# Designing a minibinder against a RelE/ParE family toxin

The target is a RelE/ParE family toxin from a type II toxin-antitoxin system of Pseudomonadota. Its binding site is a patch of hydrophobic strand residues, bordered by loops and a helix and rich in arginine.

Target sequence: MKISWRPRAADDFDALITTSNSGHVAHASRDKSLVETRIQQIIRFDTLGRKTRRVGVRELHIEGTPYVVVSQRIDEEILILRMFSNGSAVQAR

Starting binder, a helical protein of 87 residues: MPPPTEEEIRRFAEENAEVLQLLAEAIANSDFKLFDALKGKYEEIKSDPRKRELAIGAARLMEEQAKKEGNEDLAEGYFILAIMLRN

A model of the two together, with the target as the first chain:
């Protein structure tokens, strides 16, 4: 199963990584690795996240980060639509 | 913990229409400066369990209205806003 990123979602990810890790280079590398690893787990374990109101669209919280990914499954492809932070663990305080 | 009624949701939508629409527009346009300007109100709504449930319902109503008006970008903004409030 192929994972693709909508351009908007790639921009979301870049902005979140930059904002969340100002002054914390190790956190940025860890968050990127965790996000990529968890997305690949969708393929391996068929773990799809929580259903939304739109058919085939799911929300997946990336464990170990405050990030949530909104994805759409179309046939044998998962398209990442948007990404956001559900908290400010790295931005809080 | 009963879900909000349709009347309660509509009232919340009417009372908070401007803020909810600006939040959805910020999301739809990736306008981080606009969203940041509204973050205090967003967090107030999200941190109150009842307001959060009402706002989720209101965003869903406003998403449907935006679709009827042919504004698909704004409809996505409301869709994502409801997801953000739920998380």
């Amino acid at each position: 199963m192929k994972i693709s990123w909508r351009p908007r979602a790639a921009d979301d990810f870049d902005a979140l990584i930059t904002t969340s890790n100002s002054g914390h280079v190790a956190h940025a590398s860890r968050d990127k690795s965790l996000v990529e690893t968890r997305i690949q787990q969708i393929i391996r374990f068929d773990t799809l996240g929580r259903k939304t109101r739109r058919v085939g669209v799911r929300e997946l919280h990336i464990e170990g980060t405050p990030y949530v990914v909104v994805s759409q499954r179309i046939d044998e492809e998962i398209l990442i639509l948007r990404m956001f932070s559900n908290g400010s663990a790295v931005q809080a305080r | 913990m009963p879900p909000p009624t349709e009347e309660e949701i509509r009232r919340f939508a009417e009372e908070n229409a401007e803020v909810l629409q600006l939040l959805a527009e910020a999301i739809a346009n990736s306008d981080f400066k606009l969203f940041d300007a509204l973050k205090g109100k967003y967090e107030e709504i999200k941190s109150d369990p009842r307001k959060r449930e009402l706002a989720i319902g209101a965003a869903r109503l406003m998403e449907e209205q935006a679709k009827k008006e042919g504004n698909e970008d704004l409809a996505e903004g409301y869709f994502i806003l409801a997801i953000m409030l739920r998380n």

The binder lays its fourth helix across the target's Thr52, Val57, Val70 and Phe84, while its third helix faces the target's Arg53 and Arg54. Each design mutates the parent, meaning the best binder so far, and is compared with it. All structures and outcomes here are computed predictions, plausible but untested by experiment.

## Design 1: F32I/F79M

Problem: What happens when two binder phenylalanines lose their rings, through F32I in helix 2 and F79M in helix 4?

Solution: Computed binding goes down sharply, and the parent stays. Phe32 rests against the target's Ala15, and Phe79 against its Thr52, Arg54 and Val57. The mutant cannot be placed reliably on the target. Both replacements are hydrophobic, so shape may matter, though neither mutation can be blamed alone.

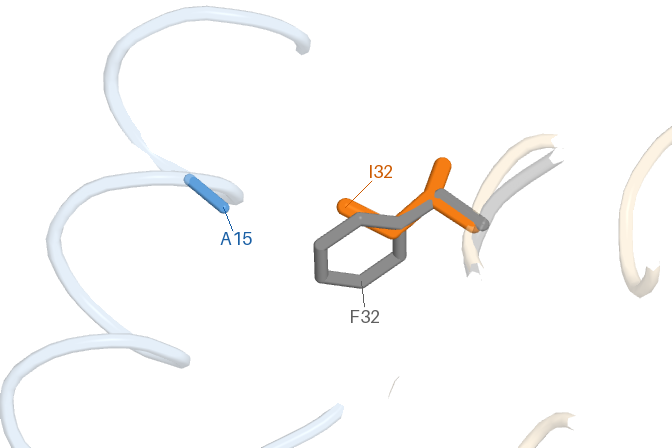
F32I is laid onto the parent's pose beside target Ala15, with the old side chain gray, the new one orange and the target blue. Dashes in these pictures mark polar contacts in a single prediction; some don't hold up in repeat predictions, and the text doesn't count them.

## Design 2: R60H/I83Y

Problem: How does the binder fare with R60H in helix 3 and I83Y in helix 4?

Solution: It comes out far behind in the prediction, without a dependable binding position. In the parent, Arg60 lies against target Arg53, and Ile83 fits among target Thr52, Glu59, Val70 and Phe84. Tyrosine may be too bulky for that space, but the histidine could also contribute.

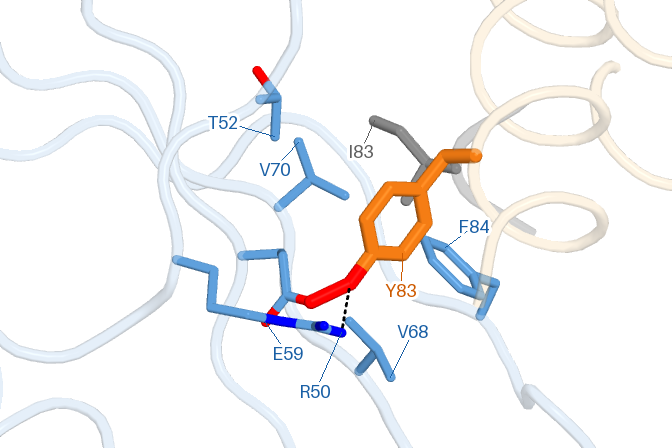
I83Y is shown among target Arg50, Thr52, Glu59, Val68, Val70 and Phe84.

## Design 3: S30E

Problem: S30E puts an acid in the loop after the binder's first helix. What follows?

Solution: Computed binding drops a long way. Ser30 hydrogen bonds to target Arg8, whereas Glu30 sits near the target's Asp11 and Asp12. Repulsion among these acids probably outweighs a new salt bridge between binder Glu76 and target Arg8.

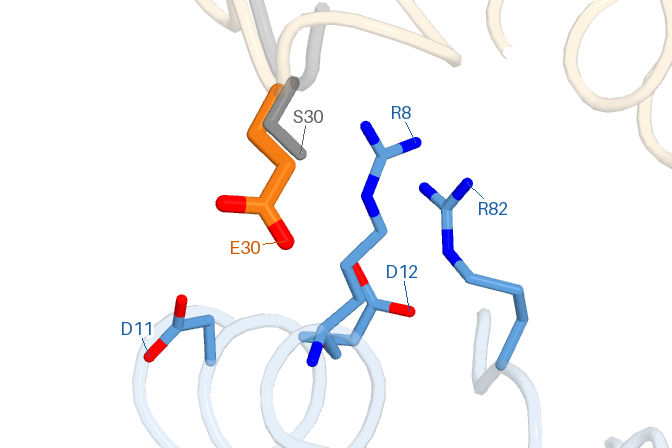
S30E appears with target Arg8, Asp11, Asp12 and Arg82.

## Design 4: F32Q/F79A

Problem: What if F32Q makes the helix 2 position polar while F79A shortens the side chain in helix 4?

Solution: The prediction puts this design far behind, and no clear docking emerges. Alanine is probably too short to cover target Thr52, Arg54 and Val57 as Phe79 does, and glutamine is a less natural partner for target Ala15. Their effects cannot be separated here.

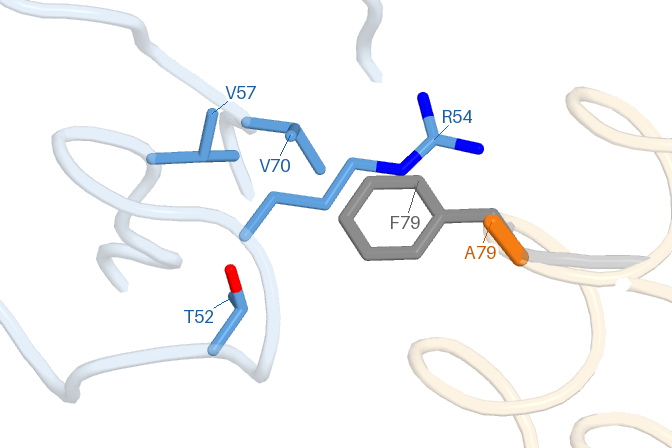
F79A is overlaid on the parent's pose with target Thr52, Arg54, Val57 and Val70.

## Design 5: K39A/E76P

Problem: What comes of removing two binder charges, with K39A in helix 2 and E76P in helix 4?

Solution: Computed binding falls steeply, and the binder sits differently. Glu76 forms salt bridges with target Arg6 and Arg82, while Pro76 lies against target Arg38. Lys39 has no lasting contact, and Ala39 only grazes target Lys51. The lost bridges and proline's tendency to disturb helices are plausible causes, though E76P is not tested alone.

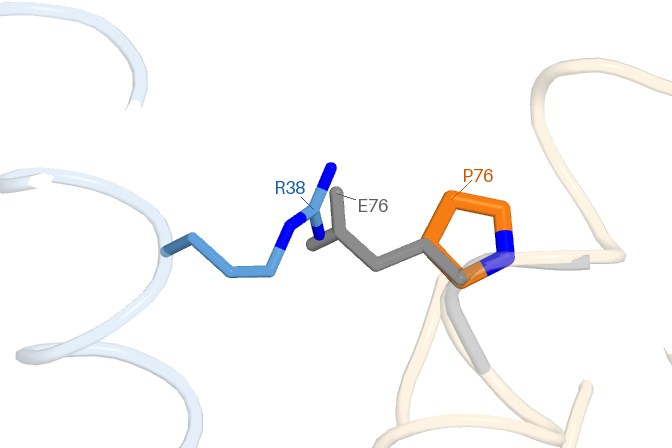
E76P is shown by target Arg38, with the parent laid onto the new pose.

## Design 6: K46D

Problem: K46D reverses a charge in binder helix 2. Does it matter?

Solution: Yes, computed binding goes far down, and the binder's placement becomes uncertain. Lys46 only brushes target Asn86, so its contacts do not explain a loss this large. Aspartate's poor fit in helices or its negative charge may play a part.

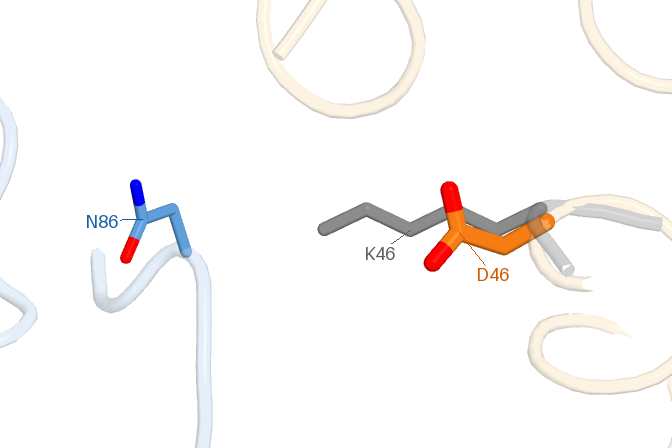
K46D is superimposed on the parent's pose near target Asn86.

## Design 7: I80D/N87L

Problem: I80D adds a charge to helix 4, and N87L makes the binder's last residue hydrophobic. How does this exchange fare?

Solution: It lands far behind in the prediction, with no trustworthy bound arrangement. Ile80 normally nestles against target Val70 and Arg82, and burying an acid there is probably costly. Asn87 hydrogen bonds to target Glu59 and touches target Val68 and Phe84, and leucine's side chain cannot supply that bond. Either mutation could be responsible.

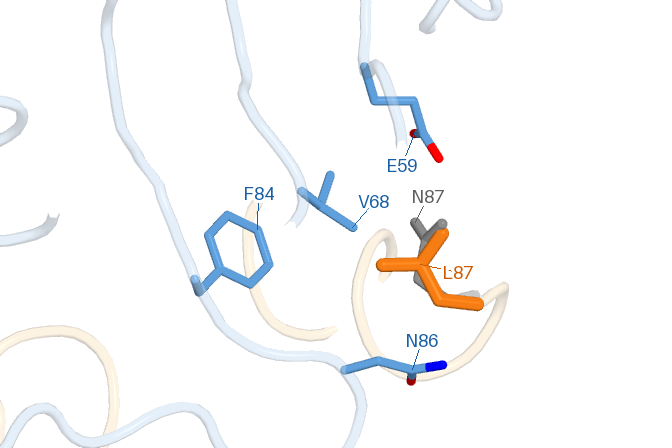
N87L is drawn with target Glu59, Val68, Phe84 and Asn86.

## Design 8: R60Q

Problem: What does R60Q, a swap to a neutral side chain in helix 3, do?

Solution: Computed binding goes up, and this design becomes the parent. Arg60 presses against target Arg53, bringing two positive charges together. Gln60 keeps the contact without the charge, which likely relieves repulsion. Design 2 also removes this arginine, but I83Y may mask any benefit there.

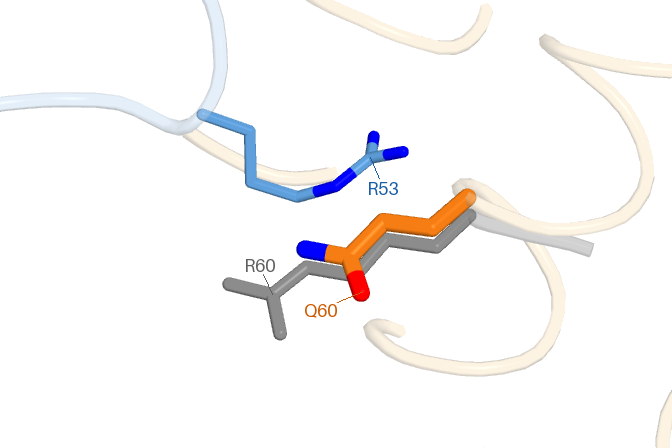
R60Q is shown beside target Arg53.

## Design 9: E64D

Problem: E64D shortens an acid in helix 3 by one carbon. What is the effect?

Solution: The design comes out ahead in the prediction and is carried forward. Both acids form a salt bridge with target Arg53, but binder Phe79 now also lies against that arginine. The shorter acid may hold it closer to the ring.

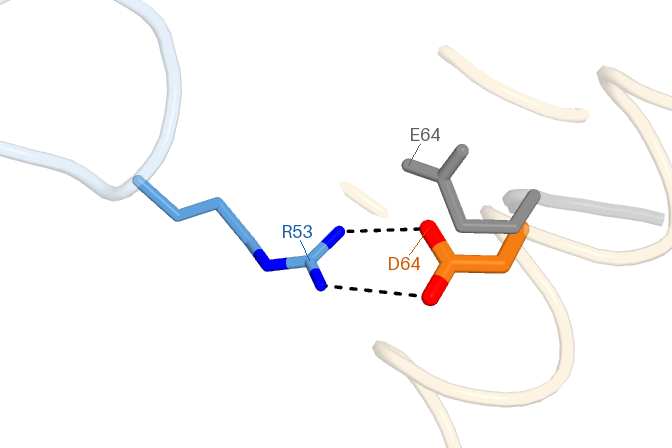
E64D appears next to target Arg53.

## Design 10: K68Q

Problem: Does K68Q, which removes a positive charge farther along helix 3, change anything?

Solution: Computed binding holds about level, so the parent stays. Neither side chain keeps in contact with the target. Removing a positive charge seems to help only when it is close to another across the interface.

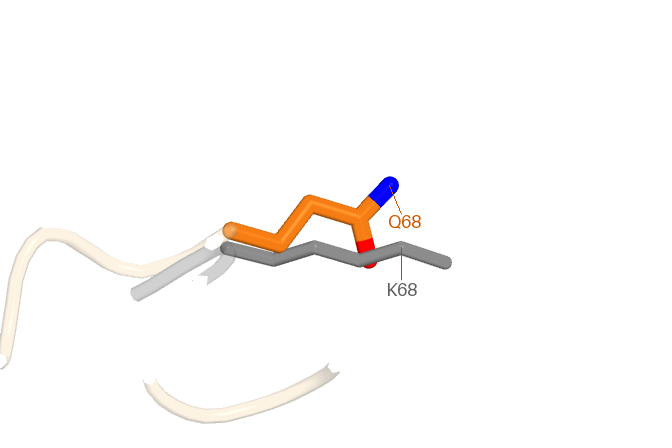
K68Q is shown with no target residue near enough to draw.

## Design 11: F32W

Problem: How does the binder respond to a larger ring in helix 2, through F32W?

Solution: The prediction is roughly a tie, and the mutation is not kept. Phe32 only skims target Ala15 in this parent. Trp32 reaches the target's Asp12 and Arg82 as well, but all these contacts are light and apparently add little.

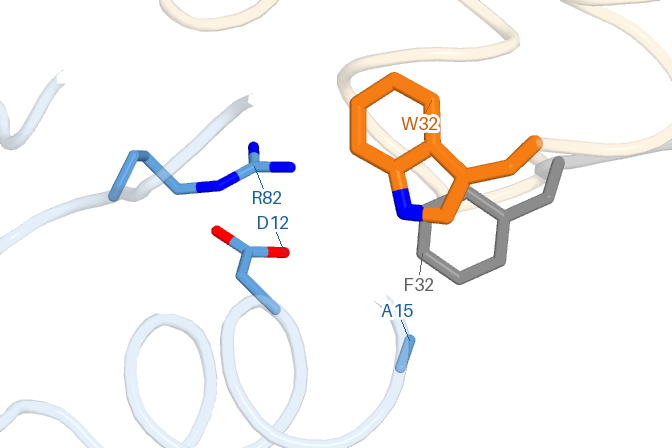
F32W is drawn with target Asp12, Ala15 and Arg82.

## Design 12: K46L/F79Y

Problem: What results when K46L makes a helix 2 position hydrophobic and F79Y adds a hydroxyl in helix 4?

Solution: Computed binding goes down heavily, leaving no reliable picture of the complex. In the parent, Lys46 grazes target Asn86, while Phe79 is bedded on target Thr52, Arg53, Arg54 and Val57. The hydroxyl may upset that fit, and design 6 suggests that losing the lysine could also hurt.

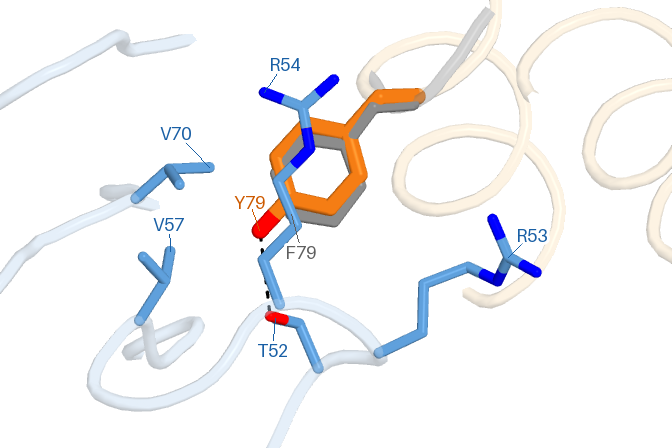
F79Y is shown among target Thr52, Arg53, Arg54, Val57 and Val70.

## Design 13: I27V/I83L

Problem: I27V in helix 1 and I83L in helix 4 both preserve hydrophobic character. Where does the pair end up?

Solution: It comes out ahead in the prediction and becomes the parent. Val27 retains the backbone hydrogen bond to target Arg82. Leu83 still covers target Thr52, Val70 and Phe84 but no longer presses on target Glu59, and binder Arg86 regains a hydrogen bond to the backbone of target Lys51. Leucine may fit better beside these polar groups, although neither mutation can take the credit alone.

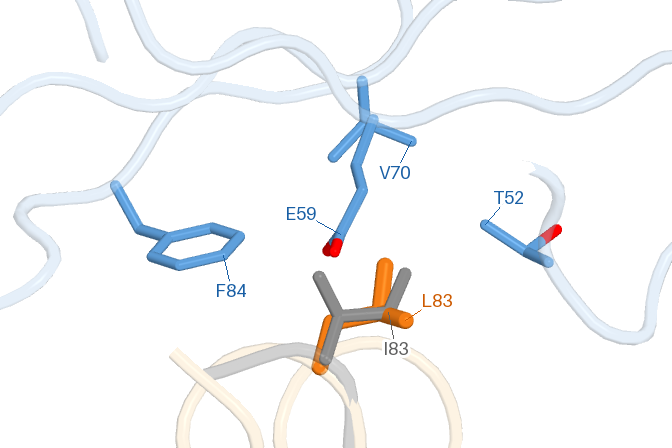
I83L appears with target Thr52, Glu59, Val70 and Phe84.

## Design 14: D36N

Problem: What happens when D36N turns an acid in helix 2 into an amide?

Solution: Computed binding is essentially unchanged, and the parent is retained. Neither residue has a lasting partner on the target, which probably explains why the charge matters little.

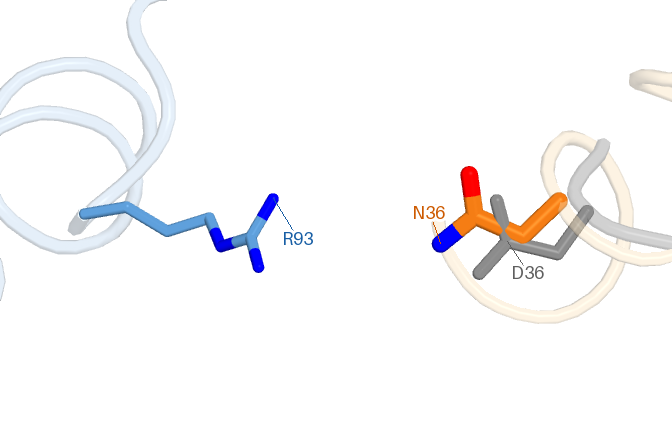
D36N is shown with target Arg93.

## Design 15: F79Y

Problem: How does F79Y in helix 4 fare by itself on the current parent?

Solution: It comes out behind in the prediction, so phenylalanine stays. Tyr79 hydrogen bonds to target Thr52 and still touches target Arg53 and Arg54, but loses target Val57. Elsewhere, binder Ser30 gains hydrogen bonds to target Arg8 and Asp12 and a contact with target Asp11. These additions apparently cannot make up for poorer hydrophobic packing. The larger loss in design 12 hints that K46L adds harm, though the parents differ.

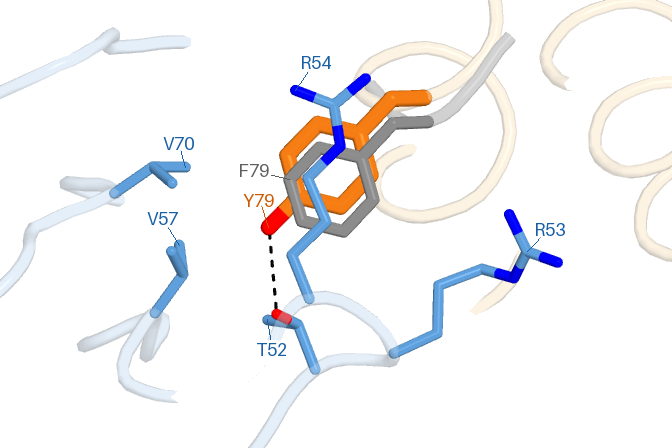
F79Y is drawn against target Thr52, Arg53, Arg54, Val57 and Val70.

## Design 16: Q60N

Problem: Q60N shortens a neutral side chain in helix 3. Does length count here?

Solution: The design runs about even in the prediction, and Gln60 is kept. Both amides lie against target Arg53, suggesting that avoiding a positive charge matters more than exact reach.

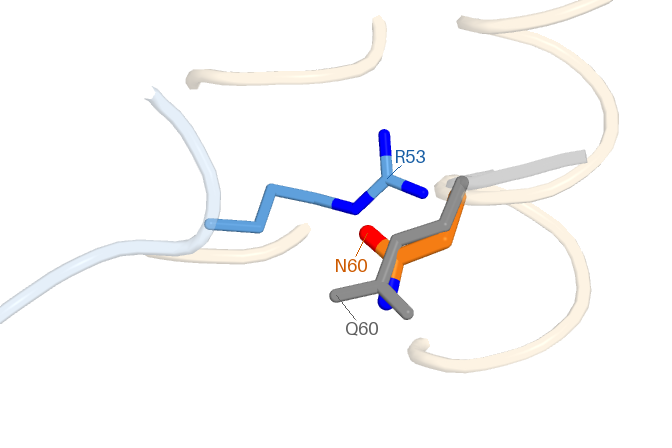
Q60N appears beside target Arg53.

## Design 17: K46R

Problem: What does K46R, an exchange of basic residues in helix 2, bring?

Solution: Computed binding hardly moves, and the parent stays. In this parent Lys46 hydrogen bonds to the backbone of target Asn86, and arginine does the same. A long, positive hydrogen bond donor seems to suit the position, consistent with the losses in designs carrying aspartate or leucine.

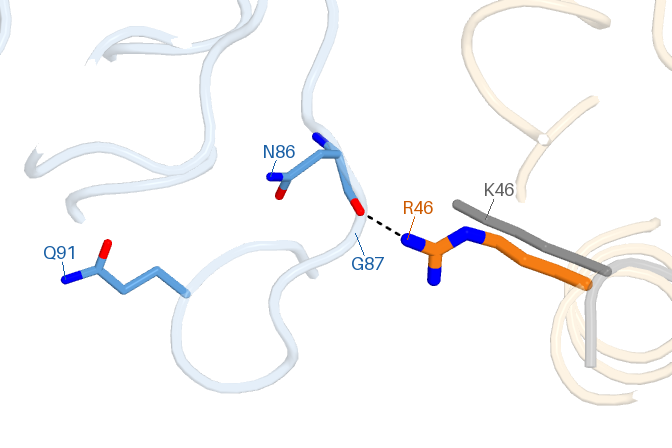
K46R is shown with target Asn86, Gly87 and Gln91.

## What this target wants from a binder

The best binder is design 13, which carries I27V/R60Q/E64D/I83L. It comes out far ahead of the starting binder in the prediction, and its interface is modelled with confidence.

Final sequence: MPPPTEEEIRRFAEENAEVLQLLAEAVANSDFKLFDALKGKYEEIKSDPRKRELAIGAAQLMEDQAKKEGNEDLAEGYFILALMLRN

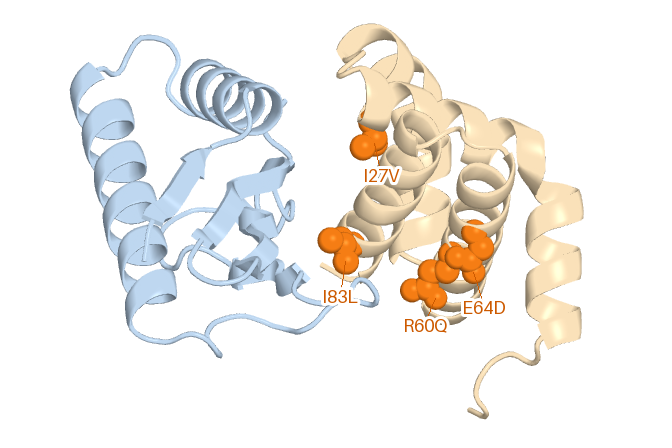
The final complex shows the target in pale blue and the binder in pale orange, with side chains that differ from the start as orange spheres.

The predictions favor a closely fitted hydrophobic face on binder helix 4, where Phe79, Ile80, Leu83 and Met84 cover the target's Thr52, Val57, Val70 and Phe84. Phenylalanine does best among the residues tried at binder position 79, and a medium-sized aliphatic side chain suits position 83.

Around that face, they favor partners for the target's charges. Binder Glu76 pairs with target Arg6 and Arg82, binder Glu63 with target Arg53 and Arg54, and binder Asp64 with target Arg53. The binder's Arg86 and Asn87 both engage target Glu59. A neutral amide suits binder position 60, and lysine or arginine suits position 46. Binder positions 27 and 28 bond through their backbones, while position 32 accepts phenylalanine or tryptophan.

Although the site is rich in arginine, acids need careful placement, and the predictions disfavor them at binder positions 30 and 46. They also disfavor arginine at 60 and tyrosine at 79. On the weaker evidence of paired mutations, they argue against proline at 76, loss of the ring at 79, an acid at 80, a bulky ring at 83 and leucine at 87.